# Reshaping a minibinder against a WapI family immunity protein

The surface this binder covers is a stretch of β-strands and neighbouring loops on a WapI family immunity protein from Miniimonas, possibly a single domain of it. It mixes hydrophobic side chains, charged groups and exposed backbone.

Target sequence: MADLDNRRYAENPWRVTLRTSAPDAEGWRAGSLRLAREAVGDAPAASIECEAALYERDLDRLVAALRSLADADEGLVEFEPLEPSFLVHGRSVAADDVELAWFVDEGMRDSSYSTGTGAGVLLRVDAAALRAFADALEAEGAG

Starting binder, 77 residues: MKEFDYSDVIAPFRFKNFITLLAFDGDEVYIRIIRRKDGEYVDLKARREGGKIIEIDDIDDDPELREVRDEIYRRYQ

Computed backbone of the complex, before any changes:
């Protein structure tokens, strides 16, 4: 399990949690994504969740994308698993300052929505936090 | 150029080729529409009245950005 907290957590306590399983015989991992905010002031707690399926190199691609942002090797990355369920859009806005938007694909919930449409969460994180998240994902994936 | 202040409530959504960020400061609404492919963006202002978003800045002759503006109105009417 890997957690990533918004940098100004006390003011806007969003947390992204991604769990993944070991791959099955065909190379599929089960995944669980949770975008959650603790209650803050008068705002109640909120969460958005989805199940995901990660095929073969999907987890490796995500880890690589997050690391390339943290290392400032790429200014813009986008990740979506082969089977669409969530999307990550990442942008390096300055050294040690990364903007990550995480979206759940609402088109899979309701046939009246197109795929690729959905509400999301925006995090701002430093490079160390992003690296730690990528490392935790990799470690879980190796397990 | 104003930076988004992530201590404000931000309500991002994805629509077609764009990601839209909405930040609220009282009745003022700050909107950033980001093209997914290249990260290019435009910043717009709007107002919030009774839970609705109104008076989004005019967008030049860009049909795709107009679709996003229309989607913002639809989501917050």
């Amino acid at each position: 399990m890997a957690d990533l907290d918004n940098r100004r957590y006390a003011e806007n306590p969003w947390r992204v949690t991604l769990r993944t399983s070991a791959p099955d015989a065909e190379g599929w991992r089960a995944g669980s994504l949770r975008l959650a905010r603790e209650a803050v002031g008068d705002a109640p707690a909120a969460s958005i969740e989805c199940e995901a399926a990660l095929y073969e190199r999907d987890l490796d691609r995500l880890v690589a994308a997050l690391r390339s942002l943290a290392d400032a090797d790429e200014g813009l990355v986008e990740f979506e698993p082969l089977e669409p369920s969530f999307l990550v859009h990442g942008r390096s806005v300055a050294a040690d300052d990364v903007e990550l938007a995480w979206f759940v694909d609402e088109g899979m919930r309701d046939s009246s929505y197109s795929t690729g449409t959905g509400a999301g969460v925006l995090l701002r994180v430093d490079a160390a936090a992003l690296r730690a998240f990528a490392d935790a994902l990799e470690a879980e994936g190796a397990g | 150029m104003k930076e988004f202040d992530y201590s404000d409530v931000i309500a991002p959504f994805r629509f077609k080729n764009f990601i839209t960020l909405l930040a609220f400061d009282g009745d003022e609404v700050y909107i950033r529409i980001i093209r997914r492919k290249d990260g290019e963006y435009v910043d717009l202002k709007a107002r919030r009245e009774g839970g609705k978003i109104i008076e989004i800045d005019d967008i030049d002759d860009d049909p795709e950005l107009r679709e996003v503006r229309d989607e913002i109105y639809r989501r917050y009417q």

The structures are computed, and so is every verdict on whether a change strengthens, weakens or maintains binding; nothing is measured. Each mutant is made from the best design so far and compared with it, and all substitutions are in the binder.

## Arg36→Lys and Arg75→Lys

Can lysine stand in for these arginines? The mutant is inferior by the score. Loop residue Arg36 forms a salt bridge with target Glu78 and lies against target His89, while helical Arg75 only grazes target Thr117. Lysine keeps the charge but lacks arginine's flat guanidinium group, which may matter, although no reliable pose emerges to show it.

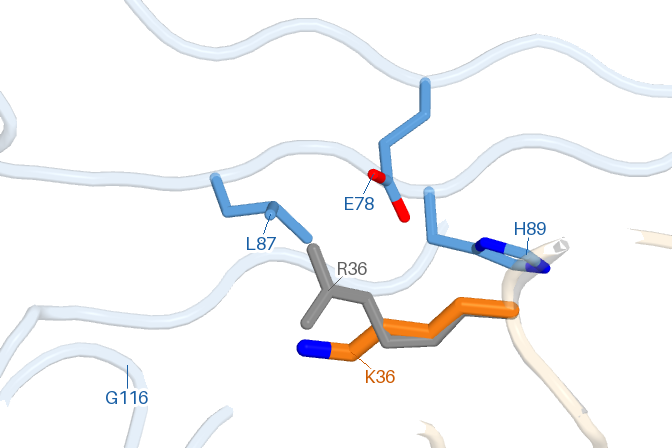
Arg36→Lys, overlaid on the earlier pose near target Glu78, Leu87 and His89, with the old side chain gray, the new orange and the target blue. The close-ups each come from a single predicted structure, whose polar contacts are dashed; the text goes by what most predictions agree on, which may be fewer bonds.

## Val9→Pro, Pro12→Ala and Gly39→Asn

What do these three do together? They are expected to enhance affinity, and all are carried forward. In the first strand, Ala12 gives up proline's packing but keeps the backbone hydrogen bond to target Gly120, and binder Lys16 gains one to target Gly116. In the fourth strand, Asn39 hydrogen-bonds to target His89 and rests on target Arg91, where glycine hardly reached. Loop residue Pro9 brushes target Asn12. Better strand pairing and the new polar contact may both contribute.

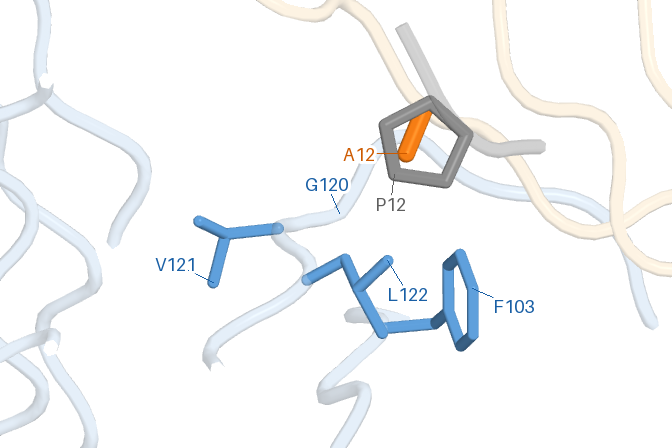
Pro12→Ala beside target Phe103, Gly120, Val121 and Leu122.

## Asp8→Glu and Arg74→Asn

How does this pair fare? The score is about level, and neither is kept. Loop residue 8 loses a backbone hydrogen bond to target Asn12, and helix residue 74 a faint touch on target Tyr113. Both contacts seem dispensable here.

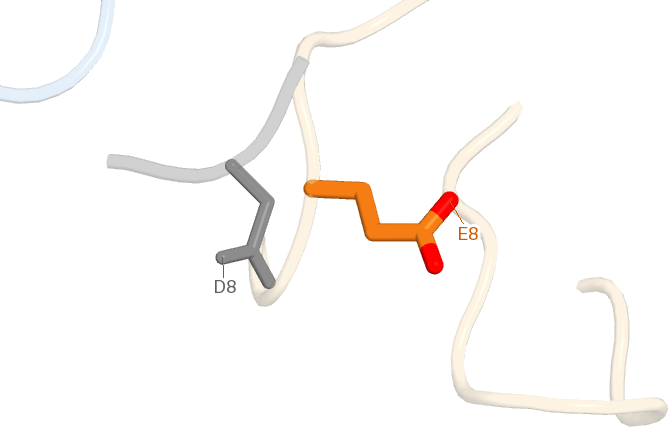
Asp8→Glu, with no target residue close enough to draw.

## Ala12→Gly and Phe15→Thr

What follows from shrinking two first-strand residues? Binding is less likely, by the model. The pose shifts: Gly12 pairs with target Gly118 instead of Gly120, and Thr15 meets target Tyr113 where phenylalanine met Thr117. Binder Arg14 and Lys16 lose backbone hydrogen bonds, suggesting that the strand has slipped out of register.

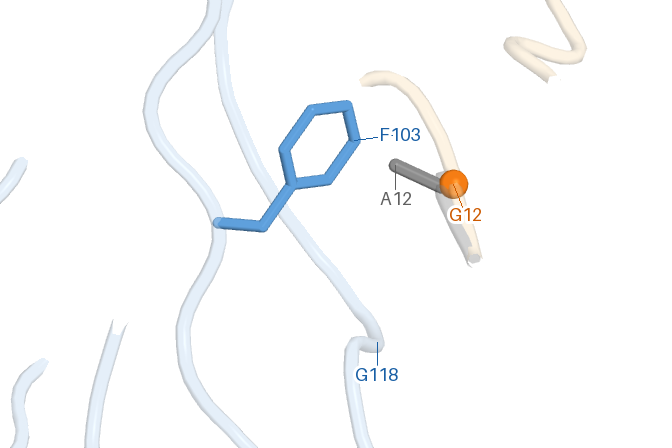
Ala12→Gly near target Phe103 and Gly118, with the old binder overlaid on the new pose.

## Tyr6→Phe and Asp8→Asn

Do these conservative loop substitutions matter? Predicted affinity hardly changes, and they are set aside. Phe6 loses tyrosine's hydrogen bonds to target Glu99 and Asn12 and only grazes target Leu122. Asn8 bonds to target Asn6 and binder Pro9 settles on Leu122, perhaps compensating.

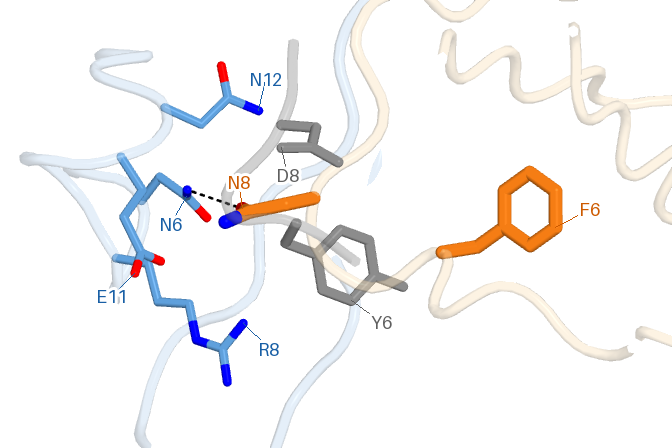
Tyr6→Phe and Asp8→Asn near target Asn6, Arg8, Glu11 and Asn12, with the old binder overlaid on the new pose.

## Ala12→Ile, Phe13→Leu and Arg36→Lys

How does this trio compare? It is expected to reduce affinity. The binder docks differently, with Ile12 against target Phe103 and paired with target Gly118 instead of Gly120, so extra bulk may displace the strand. Its neighbour Leu13, like phenylalanine, makes only glancing contact. Lys36 retains the salt bridge to target Glu78 but loses the packing on that residue and Leu87.

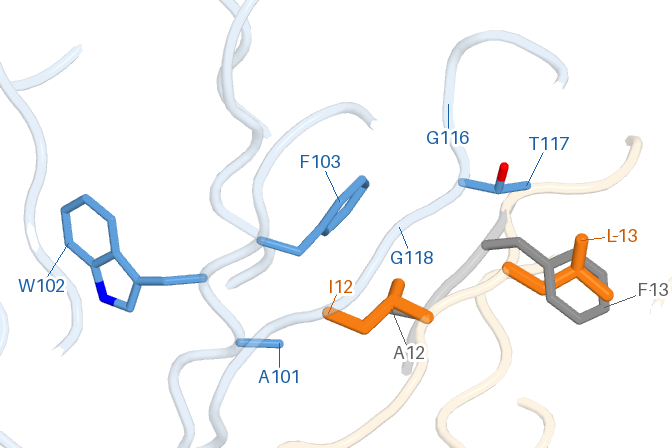
Ala12→Ile and Phe13→Leu near target Phe103, Gly116, Thr117 and Gly118, with the old binder overlaid on the new pose.

## Ser7→Lys, Phe13→Leu and Arg36→Lys

What about this combination? It is far inferior by the score. Loop residue 7 leaves target Arg8 and Glu11 for backbone hydrogen bonds with target Trp14 and Arg37. In the shifted pose, Leu13 stays peripheral, Lys36 loses its salt bridge, and binder Tyr6 loses its hold on target Glu99, Leu122 and Arg124. Both flanks of the interface appear to loosen.

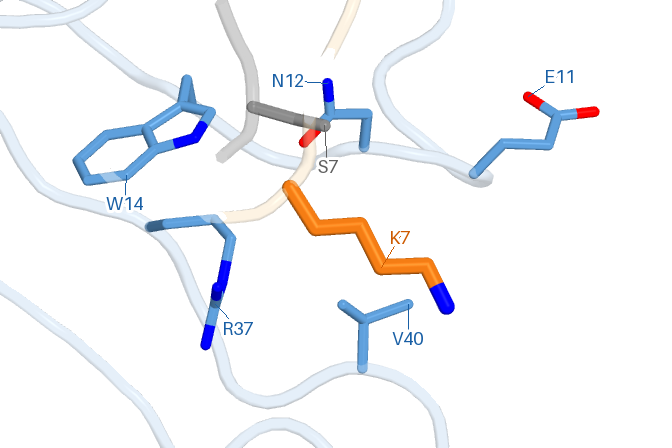
Ser7→Lys near target Glu11, Asn12, Trp14 and Arg37, with the old binder overlaid on the new pose.

## Tyr6→Lys, Ala12→Leu and Arg74→Gln

What happens with these three? The model finds the mutant less likely to bind. Leu12 adds packing on target Phe103, Gly120 and Val121, but the pose shifts and binder residues 12 and 16 lose their backbone pairing. Lys6 keeps none of tyrosine's contacts, and Gln74 leaves target Tyr113. The added hydrophobic contact apparently cannot cover these losses.

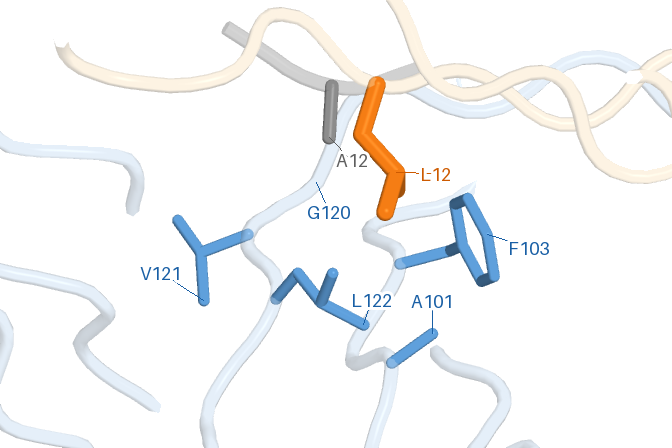
Ala12→Leu beside target Ala101, Phe103, Gly120, Val121 and Leu122.

## Asp5→Glu and Tyr6→Gln

How does the loop take this pair? Affinity is expected to fall. Glu5 loses aspartate's salt bridge to target Arg8, and Gln6 makes no lasting contact where the ring covered target Leu122 and Arg124. Binder Ser7 and Pro9 pick up contacts there, seemingly too little in return.

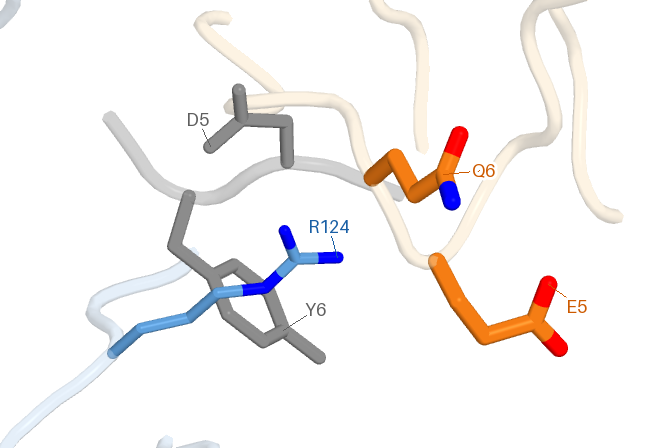
Asp5→Glu and Tyr6→Gln near target Arg124, with the old binder overlaid on the new pose.

## Phe15→His and Arg47→Ile

What comes of these two strand substitutions? The mutant is superior by the score and becomes the best design so far. His15 hydrogen-bonds to target Thr117, which phenylalanine simply leaned on, and binder Arg36 regains its packing on target His89. A polar ring plausibly suits threonine's hydroxyl. Residue 47 has no lasting target contact in either form, but an indirect contribution remains possible.

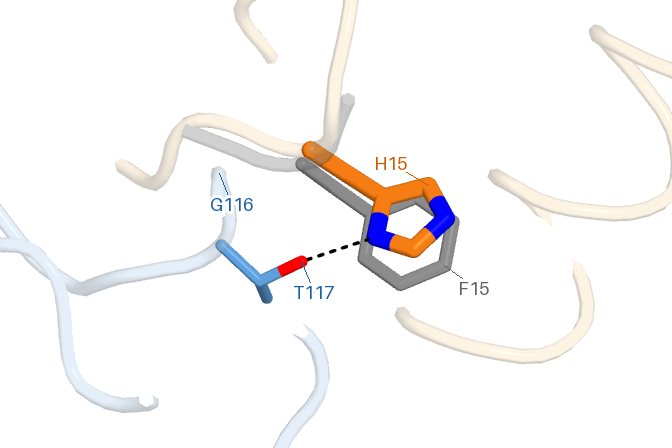
Phe15→His beside target Gly116 and Thr117.

## Ile10→Leu, Phe13→Tyr and Arg36→Phe

What is the effect of this set? It is expected to reduce affinity sharply. Loop residue Leu10 gains a backbone hydrogen bond to target Leu122, and Tyr13 rests on target Thr117. Phe36 still lies against target Glu78 and His89 but cannot form a salt bridge. Binder Arg14 also loses its bridge to target Glu80, and Asn39 its bond to His89. These polar losses probably outweigh the gains.

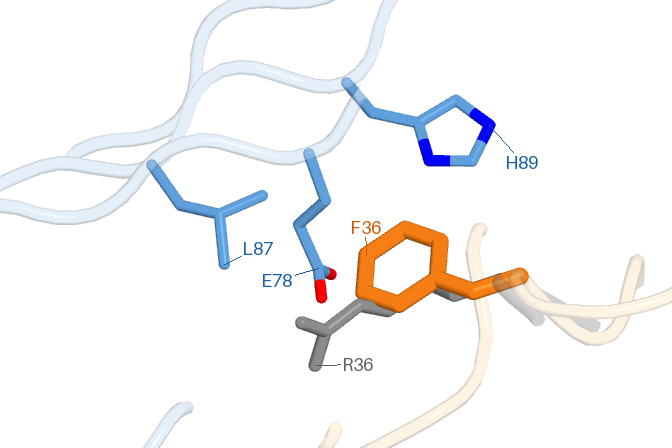
Arg36→Phe beside target Glu78, Leu87 and His89.

## Tyr6→His, Arg14→Tyr and Arg75→Lys

How do these interface substitutions fare? The score is essentially unchanged, and none is adopted. In the first strand, Tyr14 gives up the salt bridge to target Glu80 but still covers target Leu87 and Phe103, pairs with Gly118 and adds a hydrogen bond to Asp105. Lys75 preserves the bridge that Arg75 now makes with target Glu106, while His6 only skims target Leu122 and Arg124. Gains and losses may cancel.

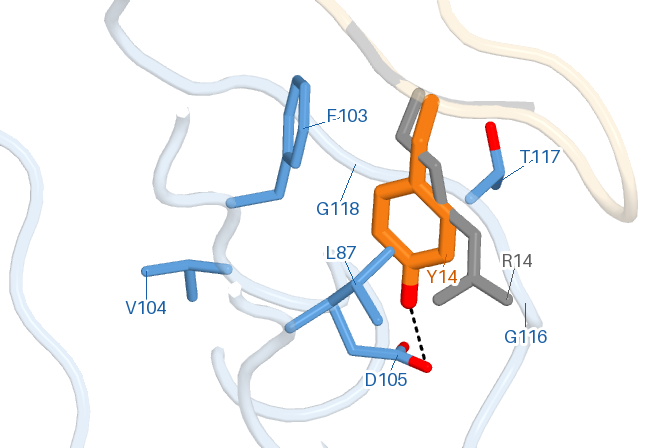
Arg14→Tyr among target Leu87, Phe103, Asp105, Gly116, Thr117 and Gly118.

## Arg35→Asp and Glu67→Ala

Does altering these charges matter? By the model, the mutant is less likely to bind. Neither position, in the third strand and the helix respectively, touches the target steadily before or after, so the contacts leave this unexplained.

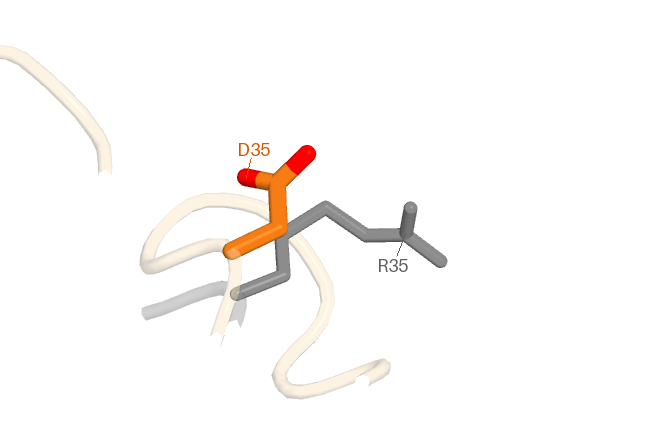
Arg35→Asp, with no target residue close enough to draw.

## Phe13→Tyr, Glu71→Leu and Arg74→Tyr

What do one strand and two helix substitutions bring? The result is inferior by the score. Tyr13 settles on target Ala119, but the helix loses Glu71's contact with target Thr117 and Arg74's with target Tyr113. The helix may therefore support the interface less well.

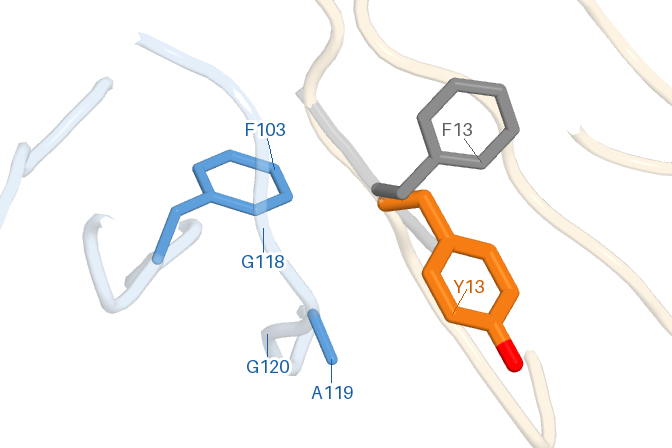
Phe13→Tyr beside target Phe103, Gly118, Ala119 and Gly120.

## Ala12→Gln and Arg75→Trp

Is there room for these larger side chains? The mutant is much less likely to bind, by the model, and has no dependable pose. Glutamine might crowd the pairing with target Gly120, and tryptophan cannot replace the salt bridge to target Glu106.

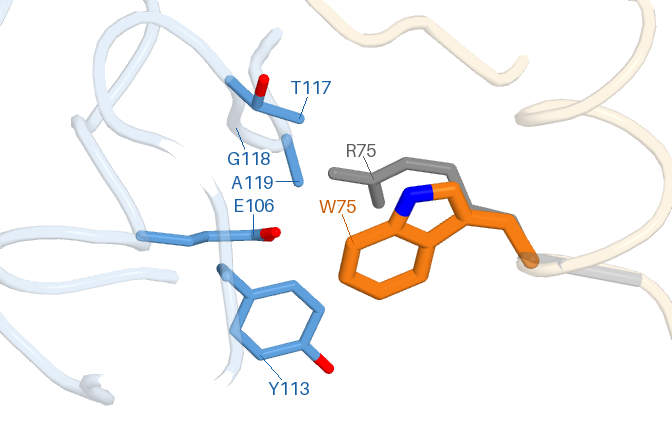
Arg75→Trp, overlaid on the earlier pose near target Glu106, Tyr113 and Thr117.

## Phe13→Ile, Arg36→Met and Arg75→Leu

How do three hydrophobic replacements perform? A large drop in affinity is expected. Ile13 stays marginal, Met36 packs against target Glu78 and His89 without a salt bridge, and Leu75 lets go of target Glu106. Losing both charge pairs is the likeliest cause.

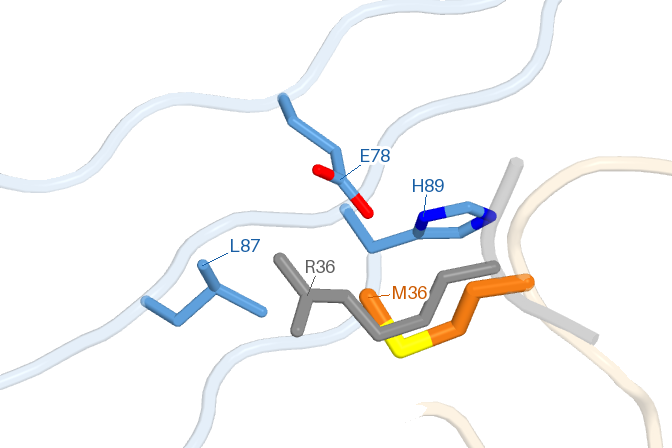
Arg36→Met beside target Glu78, Leu87 and His89.

## Ala23→Val and Lys37→Ser

What does this pair achieve? It is expected to enhance affinity, and both are kept. Residue 23, in the second strand, has no lasting target contact, and loop residue 37 merely brushes target Leu76, before and after. Any benefit seems indirect: binder Asp5 gains a salt bridge to target Arg124, Tyr6 reaches target Leu100, and Ser7 makes a backbone hydrogen bond with target Asn6.

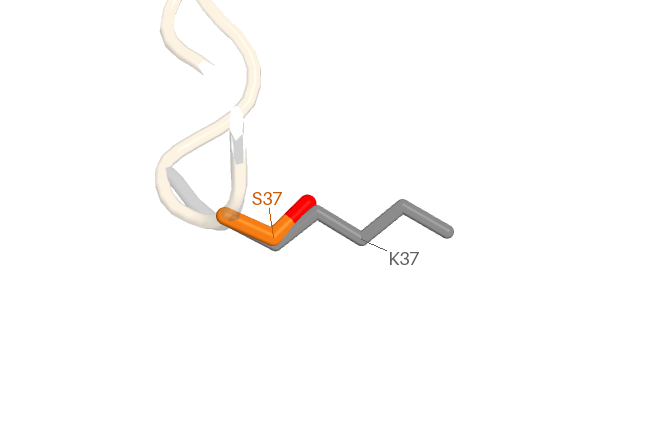
Lys37→Ser, with no target residue close enough to draw.

## What this target wants from a binder

The best design overall carries Val9→Pro, Pro12→Ala, Phe15→His, Ala23→Val, Lys37→Ser, Gly39→Asn and Arg47→Ile. It is far superior to the start by the score, with a confidently predicted interface.

Final sequence: MKEFDYSDPIAAFRHKNFITLLVFDGDEVYIRIIRRSDNEYVDLKAIREGGKIIEIDDIDDDPELREVRDEIYRRYQ

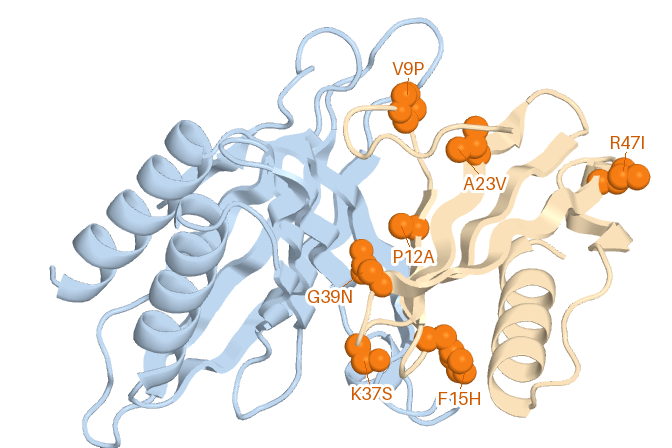
The final complex, with the target pale blue, the binder pale orange and the side chains that differ from the start as orange spheres.

The predictions favor backbone pairing of binder residues 12, 14 and 16 with target Gly120, Gly118 and Gly116. Alanine suits position 12, where mutants with glycine or bulkier replacements all fare worse. Position 14 appears to need a large side chain over target Leu87 and Phe103, either arginine or tyrosine, supported by hydrophobic Ile19 and Leu21 on target Phe103 and Leu122.

Around this core, the model prefers Arg36 facing target Glu78, a positive residue at 75 facing target Glu106, and hydrogen-bonding His15 and Asn39 beside target Thr117 and His89. An aromatic ring at position 6, near target Leu122 and Arg124, fares better than lysine or glutamine.

The predictions discourage shifting the strand's register, trading the salt bridges at 36 and 75 for hydrophobic bulk, and replacing Phe13, despite its light contact. Every mutant combines substitutions, so these preferences for single positions remain inferences.